Researcher: The target is a Bacillota protein of the endonuclease/exonuclease/phosphatase family, possibly just one domain. Where does our 79-residue minibinder sit on it?

Target sequence: MRIMTFNLRCDFPLDFGNRWNSRKEMIYNIMKNYNCDIIGIQECTNKMFKDIQDNIDNYNIVGSPRSKRFFVEKNDILVLKKHFIKENRTFWLSDNPDKIGTMKWYSLFPRICTTAIVKLENNQTIRVFNSHLDCLLPQAREYGLRKIMQTITEDEKKEQLPIILMGDFNATPNSKLIKDFSQGKFSNKRLVAVQDINKELYNHGTMGNFKGKENGVHIDYIFVSEEIEIINAEIVKYNVDGKYPSDHYPLIADVKIKSF

Starting binder: MLKIDESVINSPSFLEHLLQNIEQLKESGKFDKFFKLAKSAKKALKSFIKKNPKSSQIKQYKNALKFVEKLIKEGKKEK

Here is the predicted structure of the unmutated complex.
Amino acid sequence: MRIMTFNLRCDFPLDFGNRWNSRKEMIYNIMKNYNCDIIGIQECTNKMFKDIQDNIDNYNIVGSPRSKRFFVEKNDILVLKKHFIKENRTFWLSDNPDKIGTMKWYSLFPRICTTAIVKLENNQTIRVFNSHLDCLLPQAREYGLRKIMQTITEDEKKEQLPIILMGDFNATPNSKLIKDFSQGKFSNKRLVAVQDINKELYNHGTMGNFKGKENGVHIDYIFVSEEIEIINAEIVKYNVDGKYPSDHYPLIADVKIKSF
Amino acid sequence: MLKIDESVINSPSFLEHLLQNIEQLKESGKFDKFFKLAKSAKKALKSFIKKNPKSSQIKQYKNALKFVEKLIKEGKKEK
């Protein structure tokens, strides 16, 4: 099966020639041409979401916005319609994860994680998590990741499933956060980055700043549990005449759920 | 280089991205652009807080203002 994480870059007024309307067709082409079984998106606002729904018809989409406010971001999970979404929810990276718009007292903005239980067409079942960790405060970023892993631990008490955790971590491979996380310091459940199949990928940025920059920061990840075999991983450099679909590149992985 | 529209301040997502851009300009050593954008954001945040003292979001906007003020102070030392 194929998995993608893709920070779409919201329709930010100061992006000028890189506004959503100038990029959306390239994003549709990526979604159609790569035909990933599961896509985690970040920075998707209401207008962008409506445009995707109107132009992409082979996915079921789940997720809730970060707050009740207008024009807020979603961290949605897209699943090919040949698969079945058994359950889904969005939770807040806060002390009250079921209450909309909550955050830690030191945070500037609420952050969320969207999760789904997906029954694949071959009857294998997986649990998917998609998040976008804090971009401003390292303390909020670490708290968010710990909250996600705590939620995974609680969900595993109900049913043990293969885990996919993806998104924009806003942290580099050499950061304390990623080193500690990769060493299993956040829970007993070990998750491995798909980039580990080819460590040269860590020398390439997942951000290209709309310009195809090769040595940008590497802050986007797909982590999988031990039940999932990593076959391939790729940072997607798709562009049209040097115009890029986002300031991030998509990260894709080909994976196989091991036979039980 | 640009005045910050109130629509940017009124959108939490856009405000968050504005703060990130300001920090990135400072970290990349682009101090002329950094100070212009940071001072514009400070002014816009102060105006918003003054006009909306009873907003349910007022604490977040005050914290955003403190964050911008911290960046300006750091930028003066690093220049």
């Amino acid at each position: 099966m194929r998995i993608m994480t893709f920070n779409l870059r919201c329709d930010f007024p100061l992006d000028f020639g890189n506004r959503w309307n100038s990029r959306k067709e390239m994003i549709y082409n990526i979604m159609k041409n790569y035909n990933c079984d599961i896509i985690g998106i970040q920075e998707c606002t209401n207008k962008m979401f409506k445009d995707i729904q109107d132009n992409i018809d082979n996915y079921n989409i789940v997720g809730s916005p970060r707050s009740k406010r207008f024009f807020v971001e979603k961290n949605d999970i897209l699943v090919l319609k040949k698969h079945f979404i058994k359950e889904n929810r969005t939770f807040w990276l806060s002390d009250n994860p079921d209450k909309i718009g909550t955050m830690k007292w030191y945070s500037l903005f609420p952050r969320i994680c969207t999760t789904a239980i997906v029954k694949l067409e071959n009857n294998q079942t997986i649990r998917v998590f998609n998040s976008h960790l804090d971009c401003l405060l390292p303390q909020a970023r670490e708290y968010g990741l710990r909250k996600i892993m705590q939620t995974i631990t609680e969900d595993e008490k109900k049913e043990q499933l293969p885990i996919i955790l993806m998104g924009d971590f806003n942290a580099t491979p050499n950061s304390k956060l990623i080193k500690d996380f990769s060493q299993g310091k956040f829970s007993n459940k070990r998750l491995v980055a798909v980039q580990d199949i080819n460590k040269e990928l860590y020398n390439h940025g997942t951000m290209g700043n709309f310009k195809g920059k090769e040595n940008g920061v590497h802050i986007d990840y797909i982590f999988v549990s031990e039940e999932i075999e990593i076959i391939n991983a790729e940072i997607v450099k798709y562009n049209v005449d040097g115009k890029y679909p986002s300031d991030h590149y998509p990260l894709i992985a080909d994976v196989k759920i091991k036979s039980f | 280089m640009l005045k910050i529209d109130e629509s940017v301040i009124n959108s939490p997502s856009f405000l968050e991205h504005l703060l990130q851009n300001i920090e990135q300009l400072k970290e990349s050593g682009k101090f002329d652009k950094f100070f212009k954008l940071a001072k514009s954001a400070k002014k816009a945040l102060k105006s918003f807080i003054k006009k909306n003292p009873k907003s349910s979001q007022i604490k977040q906007y005050k914290n955003a203002l403190k964050f911008v003020e911290k960046l300006i102070k750091e930028g003066k030392k690093e220049k």

Modeller: On a site made mostly of loops, mixing hydrophobic and charged side chains, which it meets chiefly through its first and third helices. All structures and binding effects here are model predictions, and experiments could disagree. Each variant is compared with its parent, the best design so far.

Researcher: Is the binder's Leu15 to Lys variant predicted to bind more strongly?

Modeller: No, it appears to bind far more weakly, with no reliable placement on the target. Leu15 rests against target Phe109, and lysine probably brings a charge where a hydrophobic surface is needed.

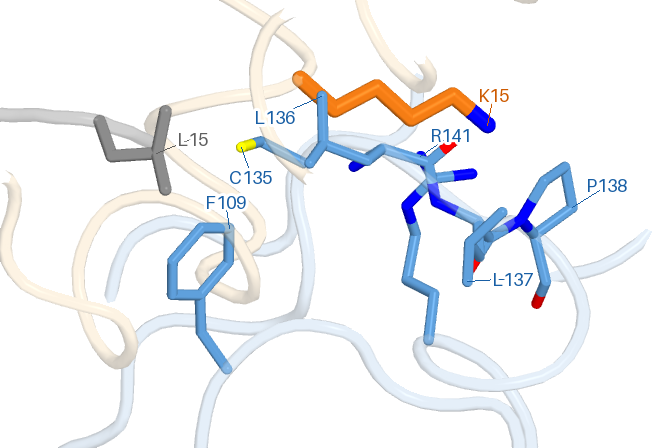
Leu15 to Lys near target Phe109 and Leu136, with the old side chain gray, the new one orange and target residues blue. These views use one predicted model apiece and draw its polar contacts as dashes; the text follows the consensus of the predictions, so the two can differ.

Researcher: What is your estimate for Pro12 to Leu with Asn63 to Lys?

Modeller: It strengthens binding, by this estimate, and becomes the parent. In helix 1, Pro12 touched target Arg69, whereas leucine nestles against Phe70, Phe71 and Phe109. In helix 3, Asn63 only grazed the target; lysine hydrogen-bonds to the backbone of its Trp105 and Ser107 and lies against Leu108, though binder Phe67 loses that leucine. Either mutation could explain the gain.

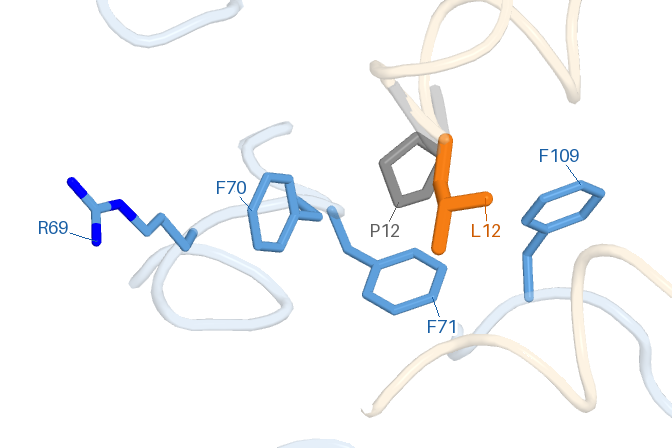
Pro12 to Leu beside target Arg69, Phe70, Phe71 and Phe109.

Researcher: Does Leu12 to Met with Leu19 to Lys outperform the parent?

Modeller: No, it is predicted to underperform badly. Leu19, in helix 1, covers target Phe109 and Leu136. Methionine keeps position 12 hydrophobic, so the new charge is the likelier cause.

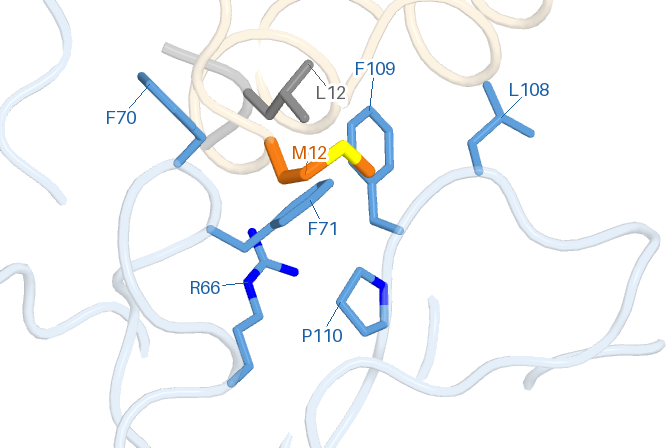
Leu12 to Met beside target Phe70, Phe71 and Phe109.

Researcher: Is binding better after Glu16 to Leu and Leu18 to Phe?

Modeller: It's predicted to be much worse. Glu16, in helix 1, forms salt bridges with target Arg66 and Arg111, which leucine cannot do. Leu18 only brushes target Phe12 and Leu14, though a bulkier ring there might also hurt.

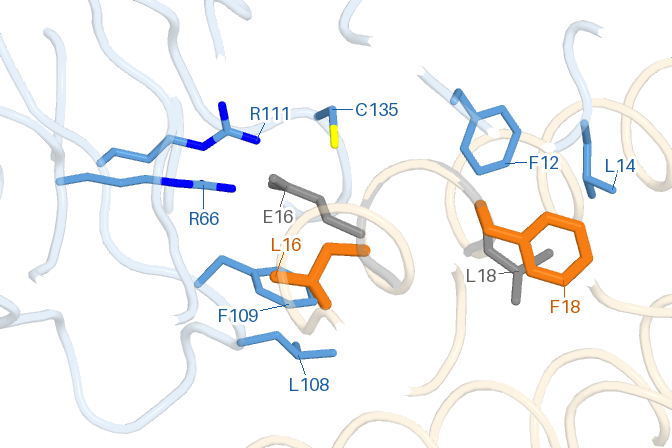
Glu16 to Leu and Leu18 to Phe near target Arg66, Arg111, Phe12 and Leu14.

Researcher: How would you classify Glu16 to Val with Lys63 to Met?

Modeller: Strongly detrimental to predicted affinity. Valine cannot pair with the target's arginines, and methionine lacks the amino group to hydrogen-bond with its backbone. Either loss may matter.

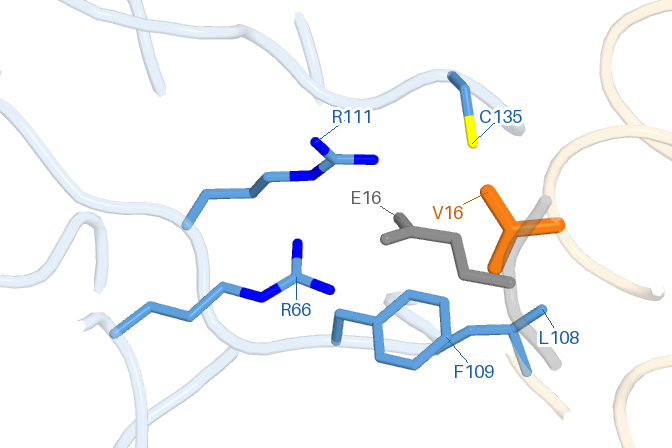
Glu16 to Val near target Arg66 and Arg111.

Researcher: Should I prioritize Leu18 to Thr with Leu19 to Glu?

Modeller: No, predicted binding falls sharply. Glutamate would put a charge against target Phe109 and Leu136. That seems more damaging than shrinking the peripheral Leu18, but the effects aren't separated.

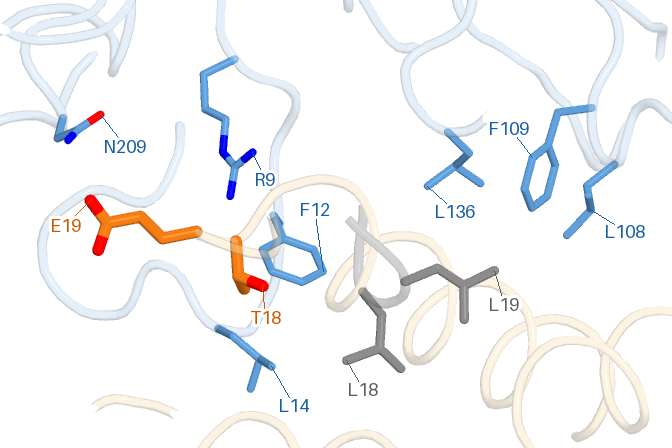
Leu18 to Thr and Leu19 to Glu near target Phe12, Leu14, Phe109 and Leu136.

Researcher: Is Leu12 to Tyr with Leu19 to Asp predicted to bind more strongly?

Modeller: No, far more weakly. Tyrosine might crowd the target's phenylalanines, but position 19 again trades a hydrophobic contact for a charge, so tyrosine cannot be judged alone.

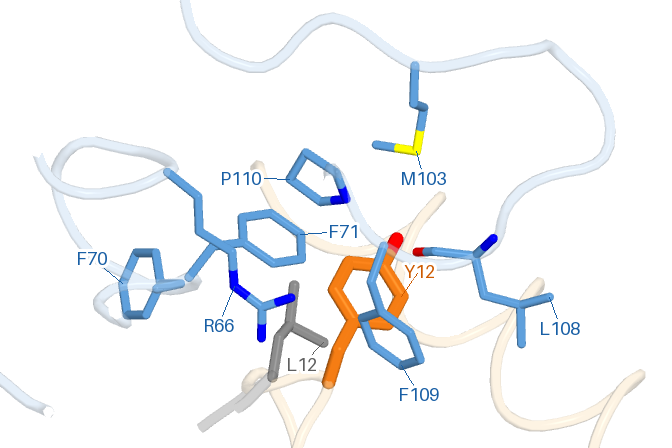
Leu12 to Tyr beside target Phe70, Phe71 and Phe109.

Researcher: Does Phe14 to Tyr with Leu37 to Pro strengthen, weaken or preserve binding?

Modeller: Weakens it greatly, by this estimate. Binder Phe14, in helix 1, leans on target Phe12 and Pro13, and tyrosine adds only a hydroxyl. Leu37 hardly reaches target Leu14, but it sits in helix 2, where proline could disrupt the binder's fold.

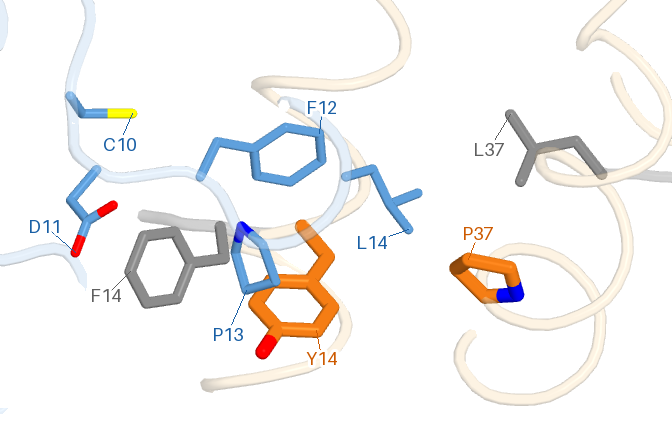
Phe14 to Tyr and Leu37 to Pro, with target Phe12, Pro13 and Leu14.

Researcher: Does Leu18 to Phe with Lys63 to Glu beat the parent?

Modeller: No, it falls far behind in the predictions. Glutamate cannot donate lysine's hydrogen bonds and may repel the target's backbone carbonyls. Phe18 also appeared in an earlier large loss, so it remains suspect too.

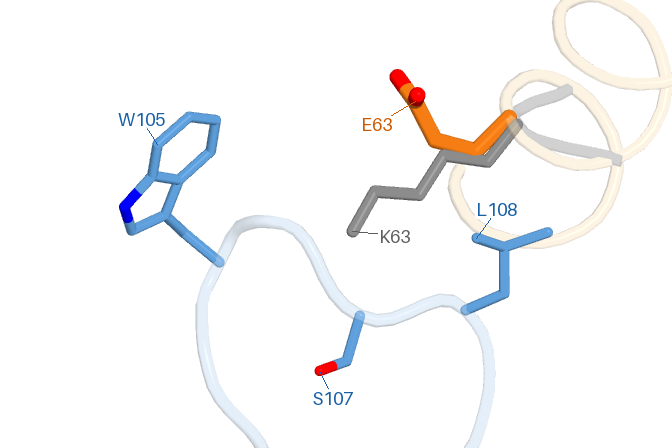
Lys63 to Glu beside target Trp105, Ser107 and Leu108.

Researcher: Is binding better after Glu16 to Arg and Gln20 to Met, or not?

Modeller: Much worse, as modelled. Glu16 lies near the target's acidic Glu73 and Asp134, which might suit arginine, but reversing the charge replaces the salt bridges with likely repulsion from Arg66 and Arg111. Changing Gln20, which touches target Cys135, may contribute.

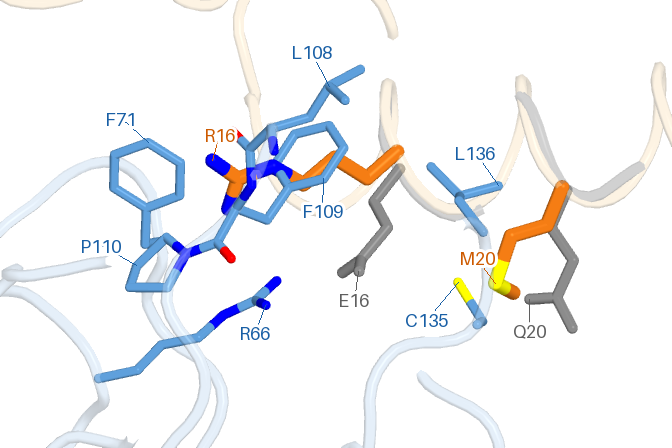
Glu16 to Arg and Gln20 to Met near target Arg66, Phe109 and Cys135.

Researcher: Is Leu15 to Glu with Glu23 to Asn enhancing, neutral or detrimental?

Modeller: Highly detrimental, the model predicts. Glu23, in helix 1, only skims target Cys135 and Leu136. Given the lysine result at 15, charge of either sign probably fits poorly against target Phe109.

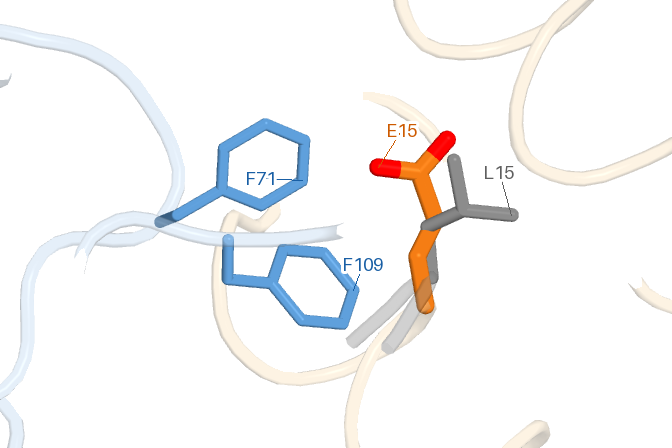
Leu15 to Glu beside target Phe71 and Phe109.

Researcher: Should I prioritize making Glu16 to Ala with Ala64 to Pro?

Modeller: No, expected binding drops steeply. Alanine gives up the salt bridges. Ala64 scarcely meets target Leu108, but proline there could distort helix 3, which carries Lys63.

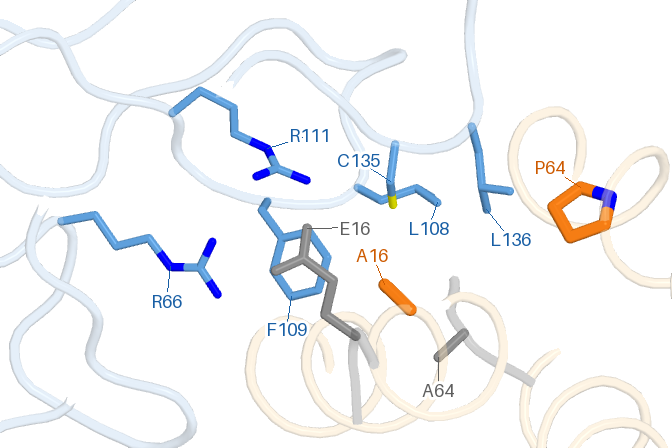
Glu16 to Ala and Ala64 to Pro, with target Arg66, Arg111 and Leu108.

Researcher: Is Glu16 to Ile with Gln60 to Trp predicted to bind more strongly?

Modeller: No, it appears far weaker. Gln60, in helix 3, contacts target Phe71, which tryptophan might either stack on or crowd. Losing the glutamate's charge, common to every variant at 16, is the likelier explanation.

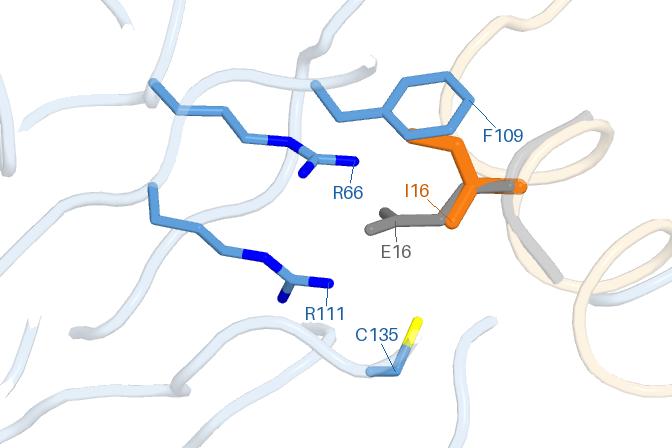
Glu16 to Ile near target Arg66, Phe109 and Arg111.

Researcher: What is your best estimate for Gln57 to Tyr?

Modeller: It strengthens predicted binding and is carried forward. This loop position touches target Phe70 before and after. The partner is unchanged, but an aromatic ring plausibly complements it better than an amide does.

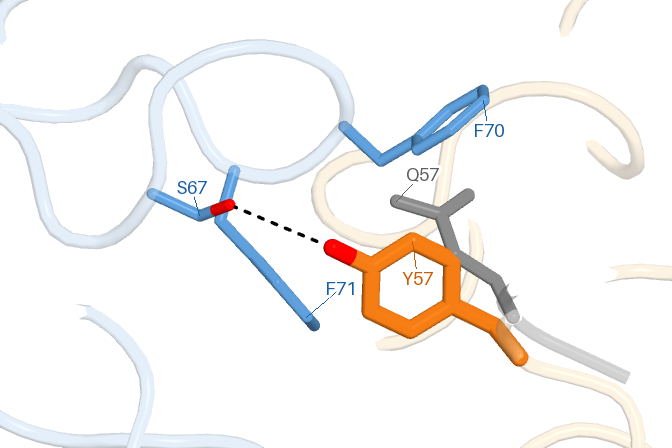
Gln57 to Tyr beside target Phe70 and Phe71.

Researcher: Does Phe14 to Asn with Glu23 to Leu outperform the parent?

Modeller: Yes, it is predicted to, and both mutations stay. Leu23 settles against target Leu136, which glutamate only skimmed, plausibly extending the hydrophobic contact. Asn14 still touches target Phe12 and Pro13, so its contacts reveal no clear benefit. Binder Val8 shifts from target Pro13 to Phe12, and binder Phe67 regains target Leu108. Neither mutation can be credited alone.

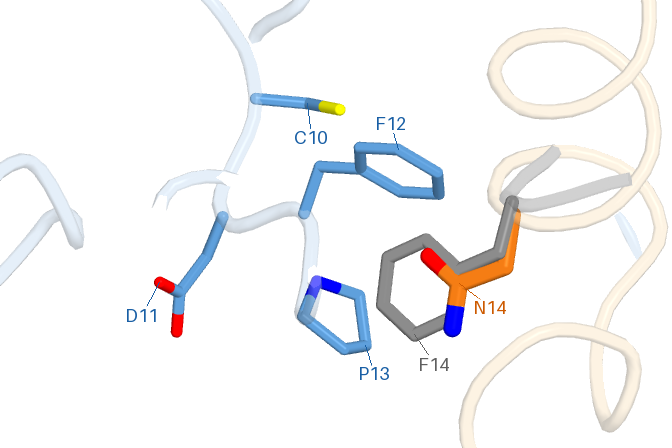
Phe14 to Asn beside target Phe12 and Pro13.

Researcher: Which design is best overall?

Modeller: That one, carrying Leu12, Asn14, Leu23, Tyr57 and Lys63. It has a confidently modelled interface and is predicted to bind far better than the start.

Final binder: MLKIDESVINSLSNLEHLLQNILQLKESGKFDKFFKLAKSAKKALKSFIKKNPKSSYIKQYKKALKFVEKLIKEGKKEK

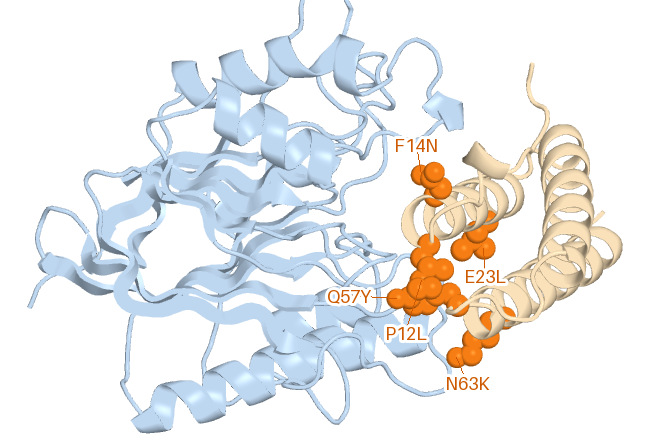
The final complex, with the target pale blue, the binder pale orange and side chains that differ from the start as orange spheres.

Researcher: So what does this target want from a binder?

Modeller: The predictions favor a hydrophobic face on helix 1, with leucines at 12, 15, 19 and 23 covering the target's Phe70, Phe71, Phe109 and Leu136. Beside them, they favor Glu16 paired with target Arg66 and Arg111. Binder Ser13 and His17, never varied, add hydrogen bonds to target Glu73 and Glu43, while position 14 need not be aromatic.

Further along, they favor an aromatic residue at 57 against target Phe70, and a long hydrogen-bond donor at 63 reaching the target backbone at Trp105 and Ser107.

They argue against charge at 15 or 19, losing the acid at 16, and proline in the middle of a helix. Only Leu15 to Lys and Gln57 to Tyr appear alone, so the other preferences are inferred from paired mutations.